# Mutating a nanobody against Q9LMT1

Target, UniProt Q9LMT1: MLEKESDLTAMEKPNNKHAADSFSSEDLVSPVKKAKKSEEVSGGGEAVAAVGNREAEEDKPSFVSEEKKEFLVEADVAEDKGARHTMEDVWVVLPDASLDFPGTLRCAHFAIYDGHGGRLAAEFAKKHLHLNVLSAGLPRELLDVKVAKKAILEGFRKTDELLLQKSVSGGWQDGATAVCVWILDQKVFVANIGDAKAVLARSSTTNELGNHTEAGNPLKAIVLTREHKAIYPQERSRIQKSGGVISSNGRLQGRLEVSRAFGDRHFKKFGVSATPDIHAFELTERENFMILGCDGLWEVFGPSDAVGFVQKLLKEGLHVSTVSRRLVKEAVKERRCKDNCTAIVIVFKRV

Starting nanobody: QVQLVESGGGLVQAGGSLRLSCAASGSIFSSYAMGWYRQAPGKQRELVAAIYSKGSTRYGDFVKGRFTISRGNAKNTVYLQMNSLSVEDTAVYYCAAETTVEDSEIGFYYTEYYWGQGTQVTVSS

The starting site includes target residues Lys220 to Leu224, mostly a strand, and Glu299 to Ser304, mostly helical. The nanobody's CDR3 loop spans both stretches, assisted by CDR1 and CDR2. Numbering is sequential along each chain and follows no antibody scheme.

All structures and binding changes here are computed, and none has been checked by experiment. Each trial mutates the parent, the best nanobody so far.

## Trial 1

Q: In CDR3, Thr99 has no steady contact, Ile106 rests on target Ile222, and Tyr109 grazes target Ala221 to Val223. What does Thr99Val/Ile106Leu/Tyr109Glu do?

A: It ranks about level, so the parent stays. In a different pose, Leu106 only brushes target Leu8 to Ala10, while Glu109 forms a backbone hydrogen bond with target Val223. Loss and gain may cancel.

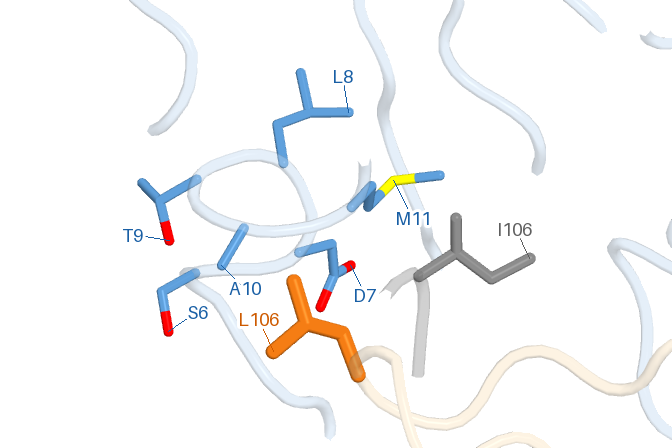
Ile106Leu near target Leu8 to Ala10, old binder overlaid on the new pose, with the old side chain gray, the new orange and target residues blue. Throughout, dashed lines are the polar contacts of just the one model drawn; some don't hold up in repeat predictions, and the text doesn't count them.

## Trial 2

Q: CDR3 residues 99 to 101 have no steady target partner. How does Thr99Val/Thr100Glu/Val101Thr fare?

A: It is predicted to strengthen binding and becomes the parent. The pose shifts, and Glu100 forms a salt bridge with target Arg226, while Val99 and Thr101 remain unengaged. Pairing opposite charges is the likeliest reason, though no mutation is isolated.

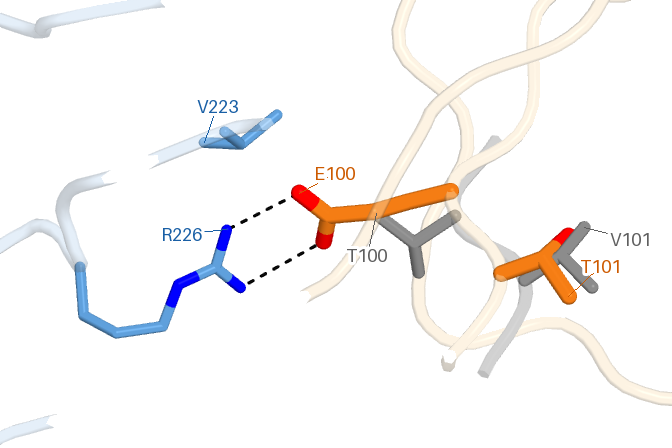
Thr100Glu/Val101Thr with target Val223 and Arg226.

## Trial 3

Q: In CDR3, Ser104 lacks a partner, Ile106 touches target Ile222, and Tyr109 now bonds to the backbone of target Val223 and lies against Arg226. What about Ser104Glu/Ile106Tyr/Tyr109His?

A: The ranking hardly moves, and the parent stays. Tyr106 meets target Val51 and Arg54, Glu104 skims Val51, and His109 lacks the backbone bond. New packing may merely replace what is lost.

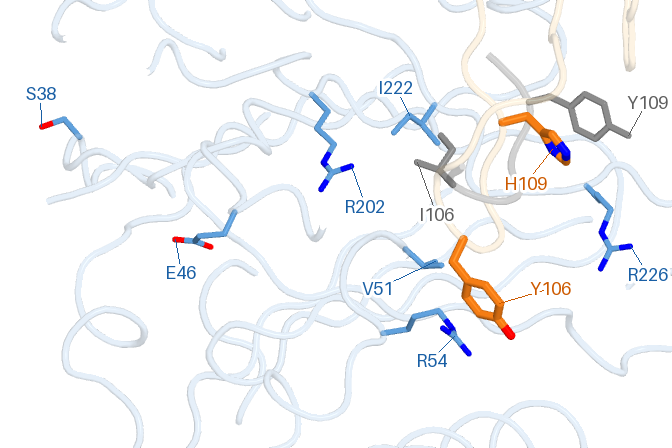
Ile106Tyr/Tyr109His with target Val51, Arg54, Ile222 and Arg226.

## Trial 4

Q: Binder Ile106 still sits against target Ile222. What does Ile106Met do alone?

A: This mutation is computed to be favorable and is kept. The pose changes, with Met106 lying against target Arg202 and Phe281. Its flexible, unbranched chain may reach a surface that isoleucine misses.

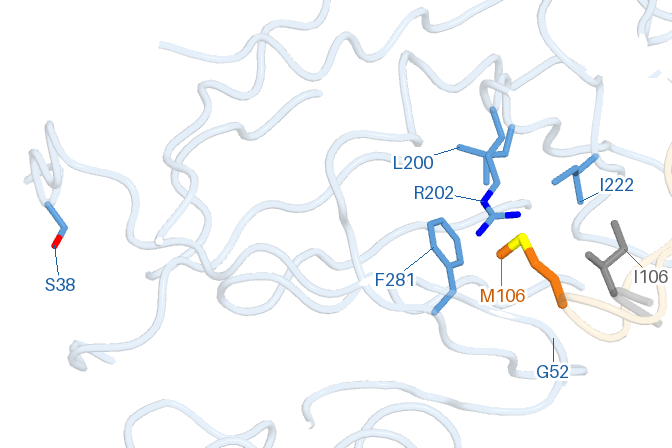
Ile106Met with target Arg202, Ile222 and Phe281.

## Trial 5

Q: Binder Met106 touches target Arg202 and Phe281. Thr111, also in CDR3, touches target Pro303 and hydrogen-bonds to Ala221 and Ser304. What follows from Met106Trp/Thr111Trp?

A: The pair is predicted to weaken binding and is dropped. In a new pose, Trp106 keeps methionine's partners and adds others, including target Leu28 and Leu200. Trp111 retains Ala221 and Pro303 but loses the Ser304 bonds. Removing threonine's hydroxyl may outweigh the added packing, although either tryptophan could be responsible.

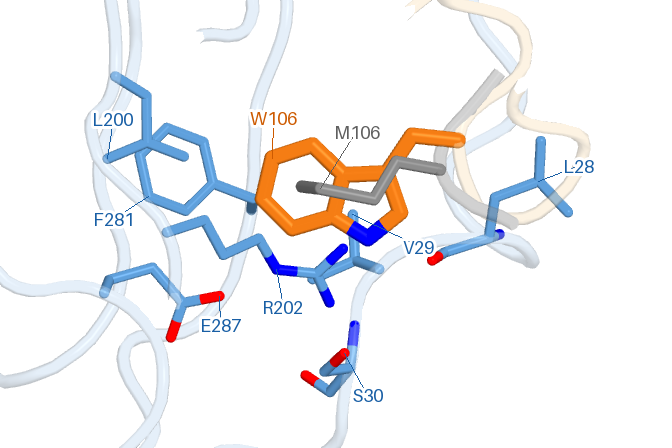
Met106Trp with target Leu28, Leu200, Arg202 and Phe281.

## Trial 6

Q: Binder Ser104 is unengaged, and Met106 lies on target Arg202 and Phe281. How does Ser104Glu/Met106Gln compare?

A: It is predicted to be harmless but no improvement, so the parent stays. Glu104 finds no partner, while Gln106 hydrogen-bonds to target Met1, Val41 and Ser42. These polar contacts may offset the lost methionine packing.

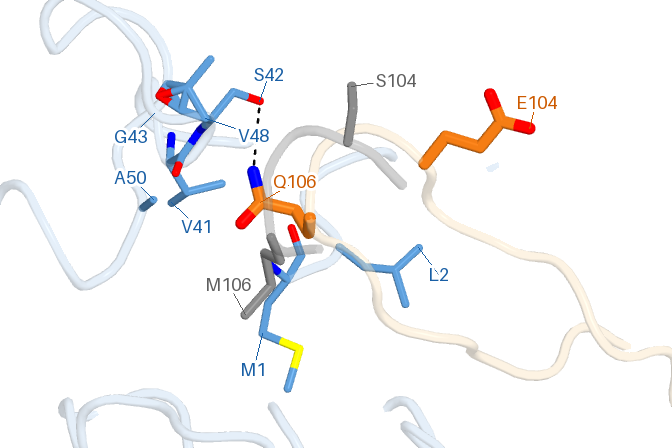
Ser104Glu/Met106Gln with target Met1, Val41 and Ser42.

## Trial 7

Q: Starting from those same parent contacts, what does Ser104Glu/Met106Arg do?

A: Predicted binding is about unchanged, and the pair is not kept. In a different pose, Arg106 touches target Ser6 but sits near the likewise positive Arg202. The contacts do not explain why this carries no apparent cost.

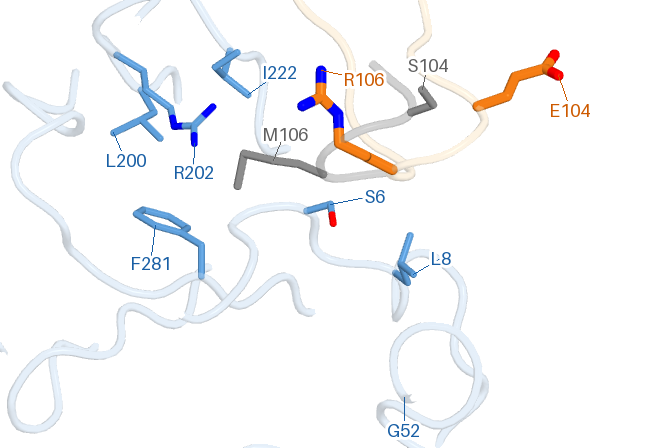
Ser104Glu/Met106Arg with target Ser6, Arg202 and Phe281.

## Trial 8

Q: Again binder Ser104 is free and Met106 meets target Arg202 and Phe281. What about Ser104Glu/Met106Thr?

A: This design is expected to be a stronger binder and becomes the parent. The pose changes, Glu104 stays unpaired, and Thr106 only grazes target Asn16, Arg202 and Ile222. Since the previous two trials also carry Glu104, threonine outperforms glutamine and arginine here, for reasons the contacts do not reveal.

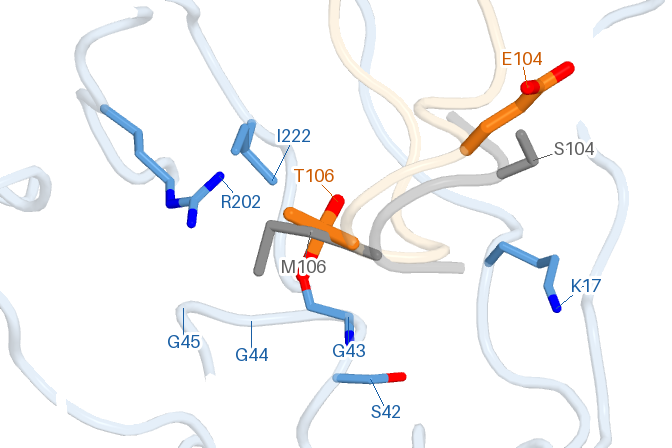
Ser104Glu/Met106Thr near target Arg202 and Ile222, old binder overlaid on the new pose.

## Trial 9

Q: Framework Gly60 makes no lasting target contact. Does Gly60Ala matter?

A: It ranks alongside the parent and is not adopted. The pose differs, but Ala60 also has no partner, so the added methyl group probably contributes little.

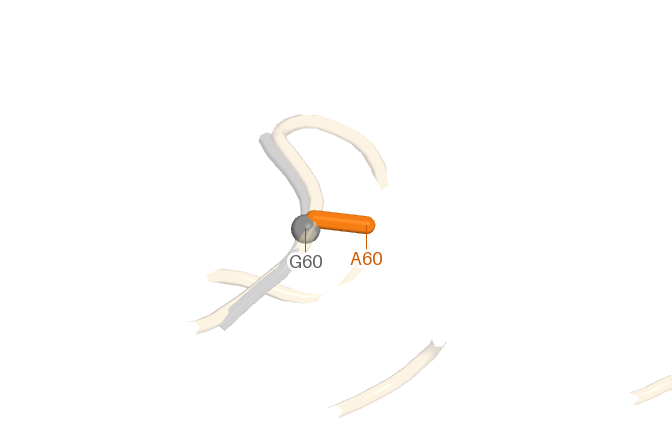
Gly60Ala, with no target residue close enough to draw.

## Trial 10

Q: Binder Tyr109 pairs backbone to backbone with target Val223. What does Tyr109Trp change?

A: The mutation is computed to be neutral, and tyrosine stays. In an altered pose, Trp109 keeps the bond and adds packing against target Val223 and Arg226. The backbone pairing may matter more than ring size.

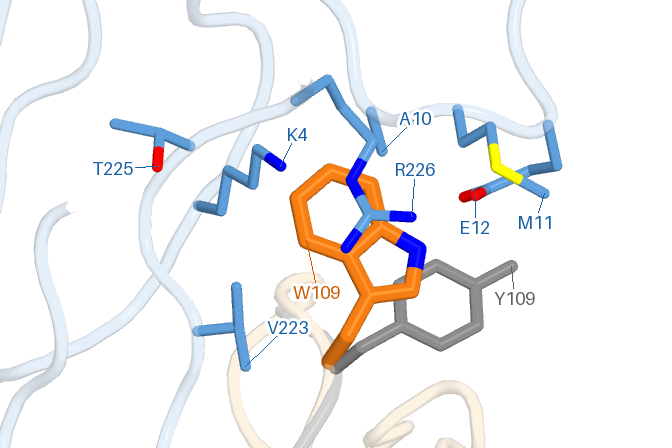
Tyr109Trp with target Val223 and Arg226.

## Trial 11

Q: In CDR3, Glu100 forms a salt bridge with target Arg226, while Glu102 is unengaged. How does Glu100Asn/Glu102Tyr fare?

A: It is predicted to be harmful and is discarded. The pose changes, and Tyr102 settles against target His18 to Asp21, but neutral Asn100 loses the bridge. That loss is a plausible cause, consistent with Trial 2, though position 100 again does not change alone.

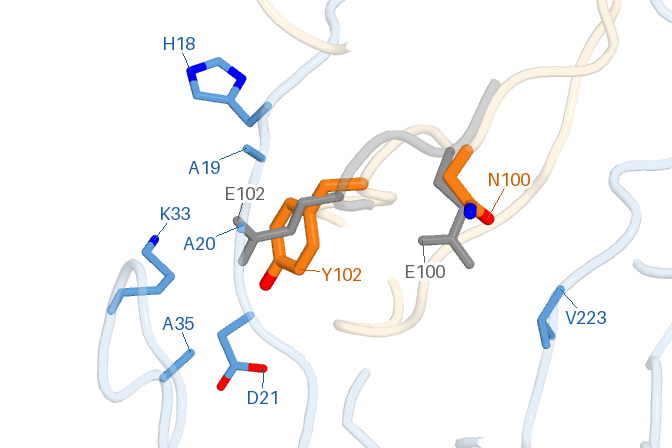
Glu100Asn/Glu102Tyr with target His18 to Asp21.

## Trial 12

Q: CDR1 Phe29 brushes target Leu28, and framework Gly60 and Phe62 have no steady partners. What does Phe29Ser/Gly60Ala/Phe62Ser do?

A: It ranks about the same, leaving the parent in place. The pose differs, and none of the new residues engages the target. The light Leu28 contact seems dispensable.

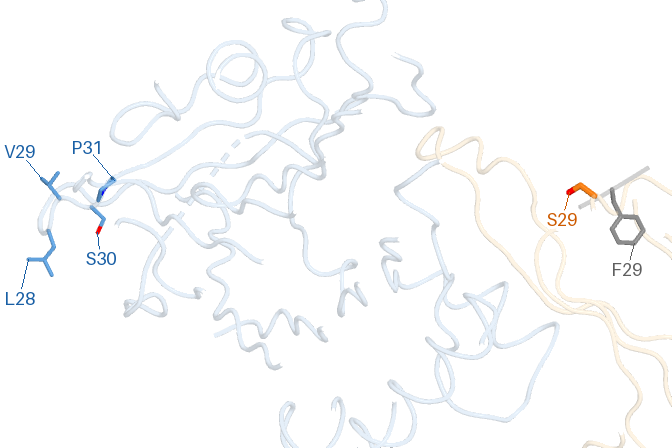
Phe29Ser with target Leu28 to Pro31.

## Trial 13

Q: Binder Phe29 still skims target Leu28, while Gly60 and CDR3 Tyr114 are unengaged. What about Phe29Ser/Gly60Ala/Tyr114His?

A: It ranks slightly higher, and all three mutations carry forward. None makes a steady contact, and as the pose shifts, binder Ser56 loses a hydrogen bond to target Glu299. The contacts leave this small gain unexplained.

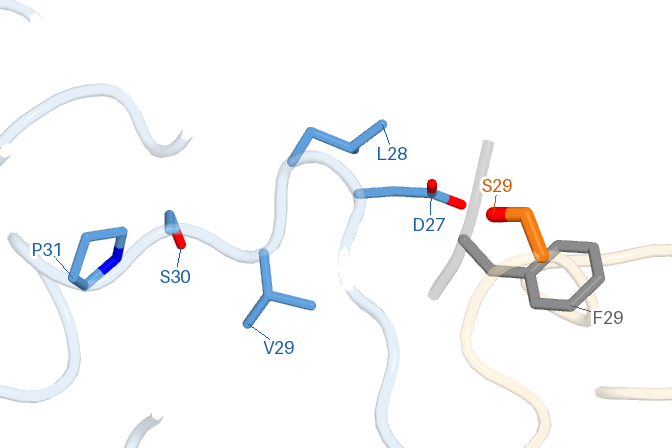
Phe29Ser with target Asp27 to Pro31.

## Trial 14

Q: Framework Phe62 and CDR3 Gly107 and His114 all lack stable target contacts. What follows from Phe62Ser/Gly107Asn/His114Tyr?

A: The result is expected to be a weaker binder and is set aside. Yet Asn107 gains hydrogen bonds to target Ala20 and Ser22 to Ser24. Losing glycine's flexibility or reverting position 114 might cost more than these bonds return.

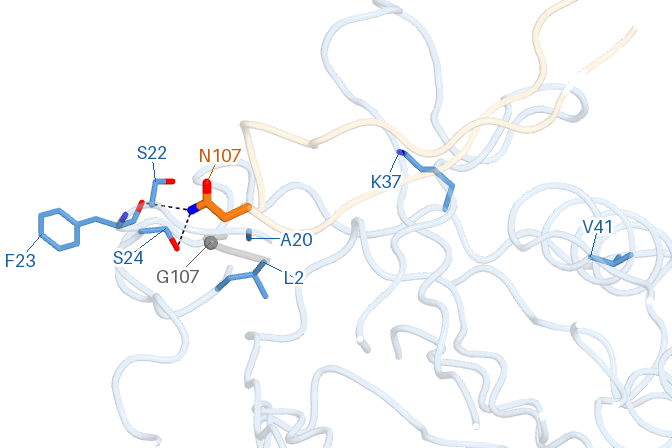
Gly107Asn with target Ala20 and Ser22 to Ser24.

## Trial 15

Q: Binder Phe62 has no steady target partner. What does Phe62Ser do by itself?

A: It is predicted to be harmless but is not kept. Ser62 stays unengaged, though in the shifted pose binder Lys54 gains a salt bridge with target Asp295. The previous decline therefore probably involves position 107 or 114.

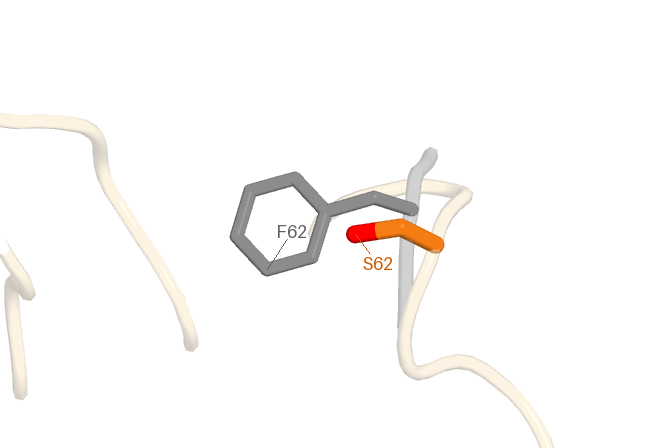
Phe62Ser, with no target residue within drawing range.

## Trial 16

Q: CDR3 Glu112 lightly touches target Ser304 in this parent. How does Glu112Leu compare?

A: The two rank about equally, so the parent stays. The pose shifts, and Leu112 rests against target Leu209. This nonpolar contact may be too peripheral to help.

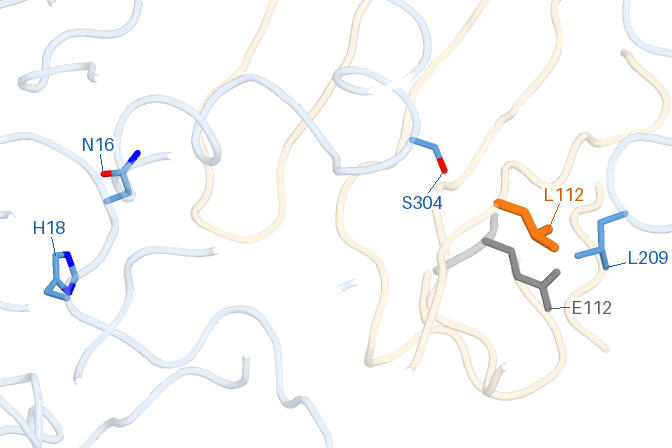
Glu112Leu with target Leu209 and Ser304.

## The resulting design

The best design comes from Trial 13 and carries Phe29Ser/Gly60Ala/Thr99Val/Thr100Glu/Val101Thr/Ser104Glu/Ile106Thr/Tyr114His. It ranks far higher than the start, and its interface is predicted with confidence.

Final sequence: QVQLVESGGGLVQAGGSLRLSCAASGSISSSYAMGWYRQAPGKQRELVAAIYSKGSTRYADFVKGRFTISRGNAKNTVYLQMNSLSVEDTAVYYCAAEVETEDEETGFYYTEYHWGQGTQVTVSS

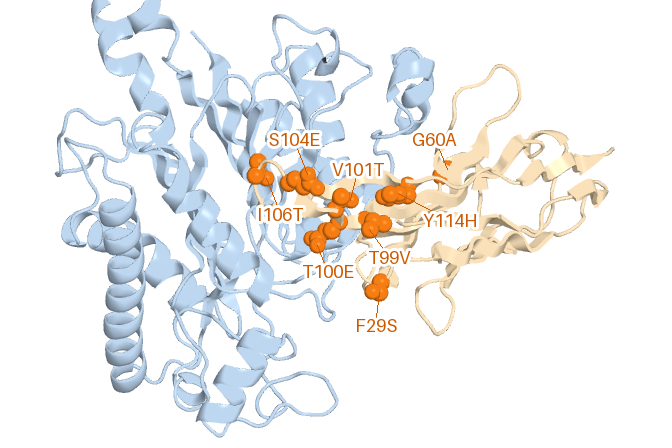
The final complex, target pale blue and binder pale orange, with side chains that differ from the start as orange spheres.

## What this target wants

The predictions favor an acidic CDR3 facing the target's basic residues: binder Glu100 pairs with Arg226, Asp103 with Lys220, and Glu105 with Arg202 and Arg286. In CDR2 the charges reverse, with Arg58 meeting target Glu330.

Aromatic residues supply modelled packing: binder Phe108 on target Ile222, Leu224 and His279, Tyr110 on Lys220 and Ile222, Tyr32 on Pro303, and Tyr52 on Val300. Binder Tyr109 and Thr111 pair with the target strand through their backbones, while polar Glu98 and Thr111 hydrogen-bond to target Ser304.

At binder position 106, the predictions prefer methionine to isoleucine, and threonine with Glu104 to methionine, so no simple size rule applies. They disfavor the combinations that remove the Glu100 charge, put tryptophan at 106 and 111, or replace Gly107 and His114. Each of those gains new contacts yet ranks lower, so added contacts alone are a poor guide.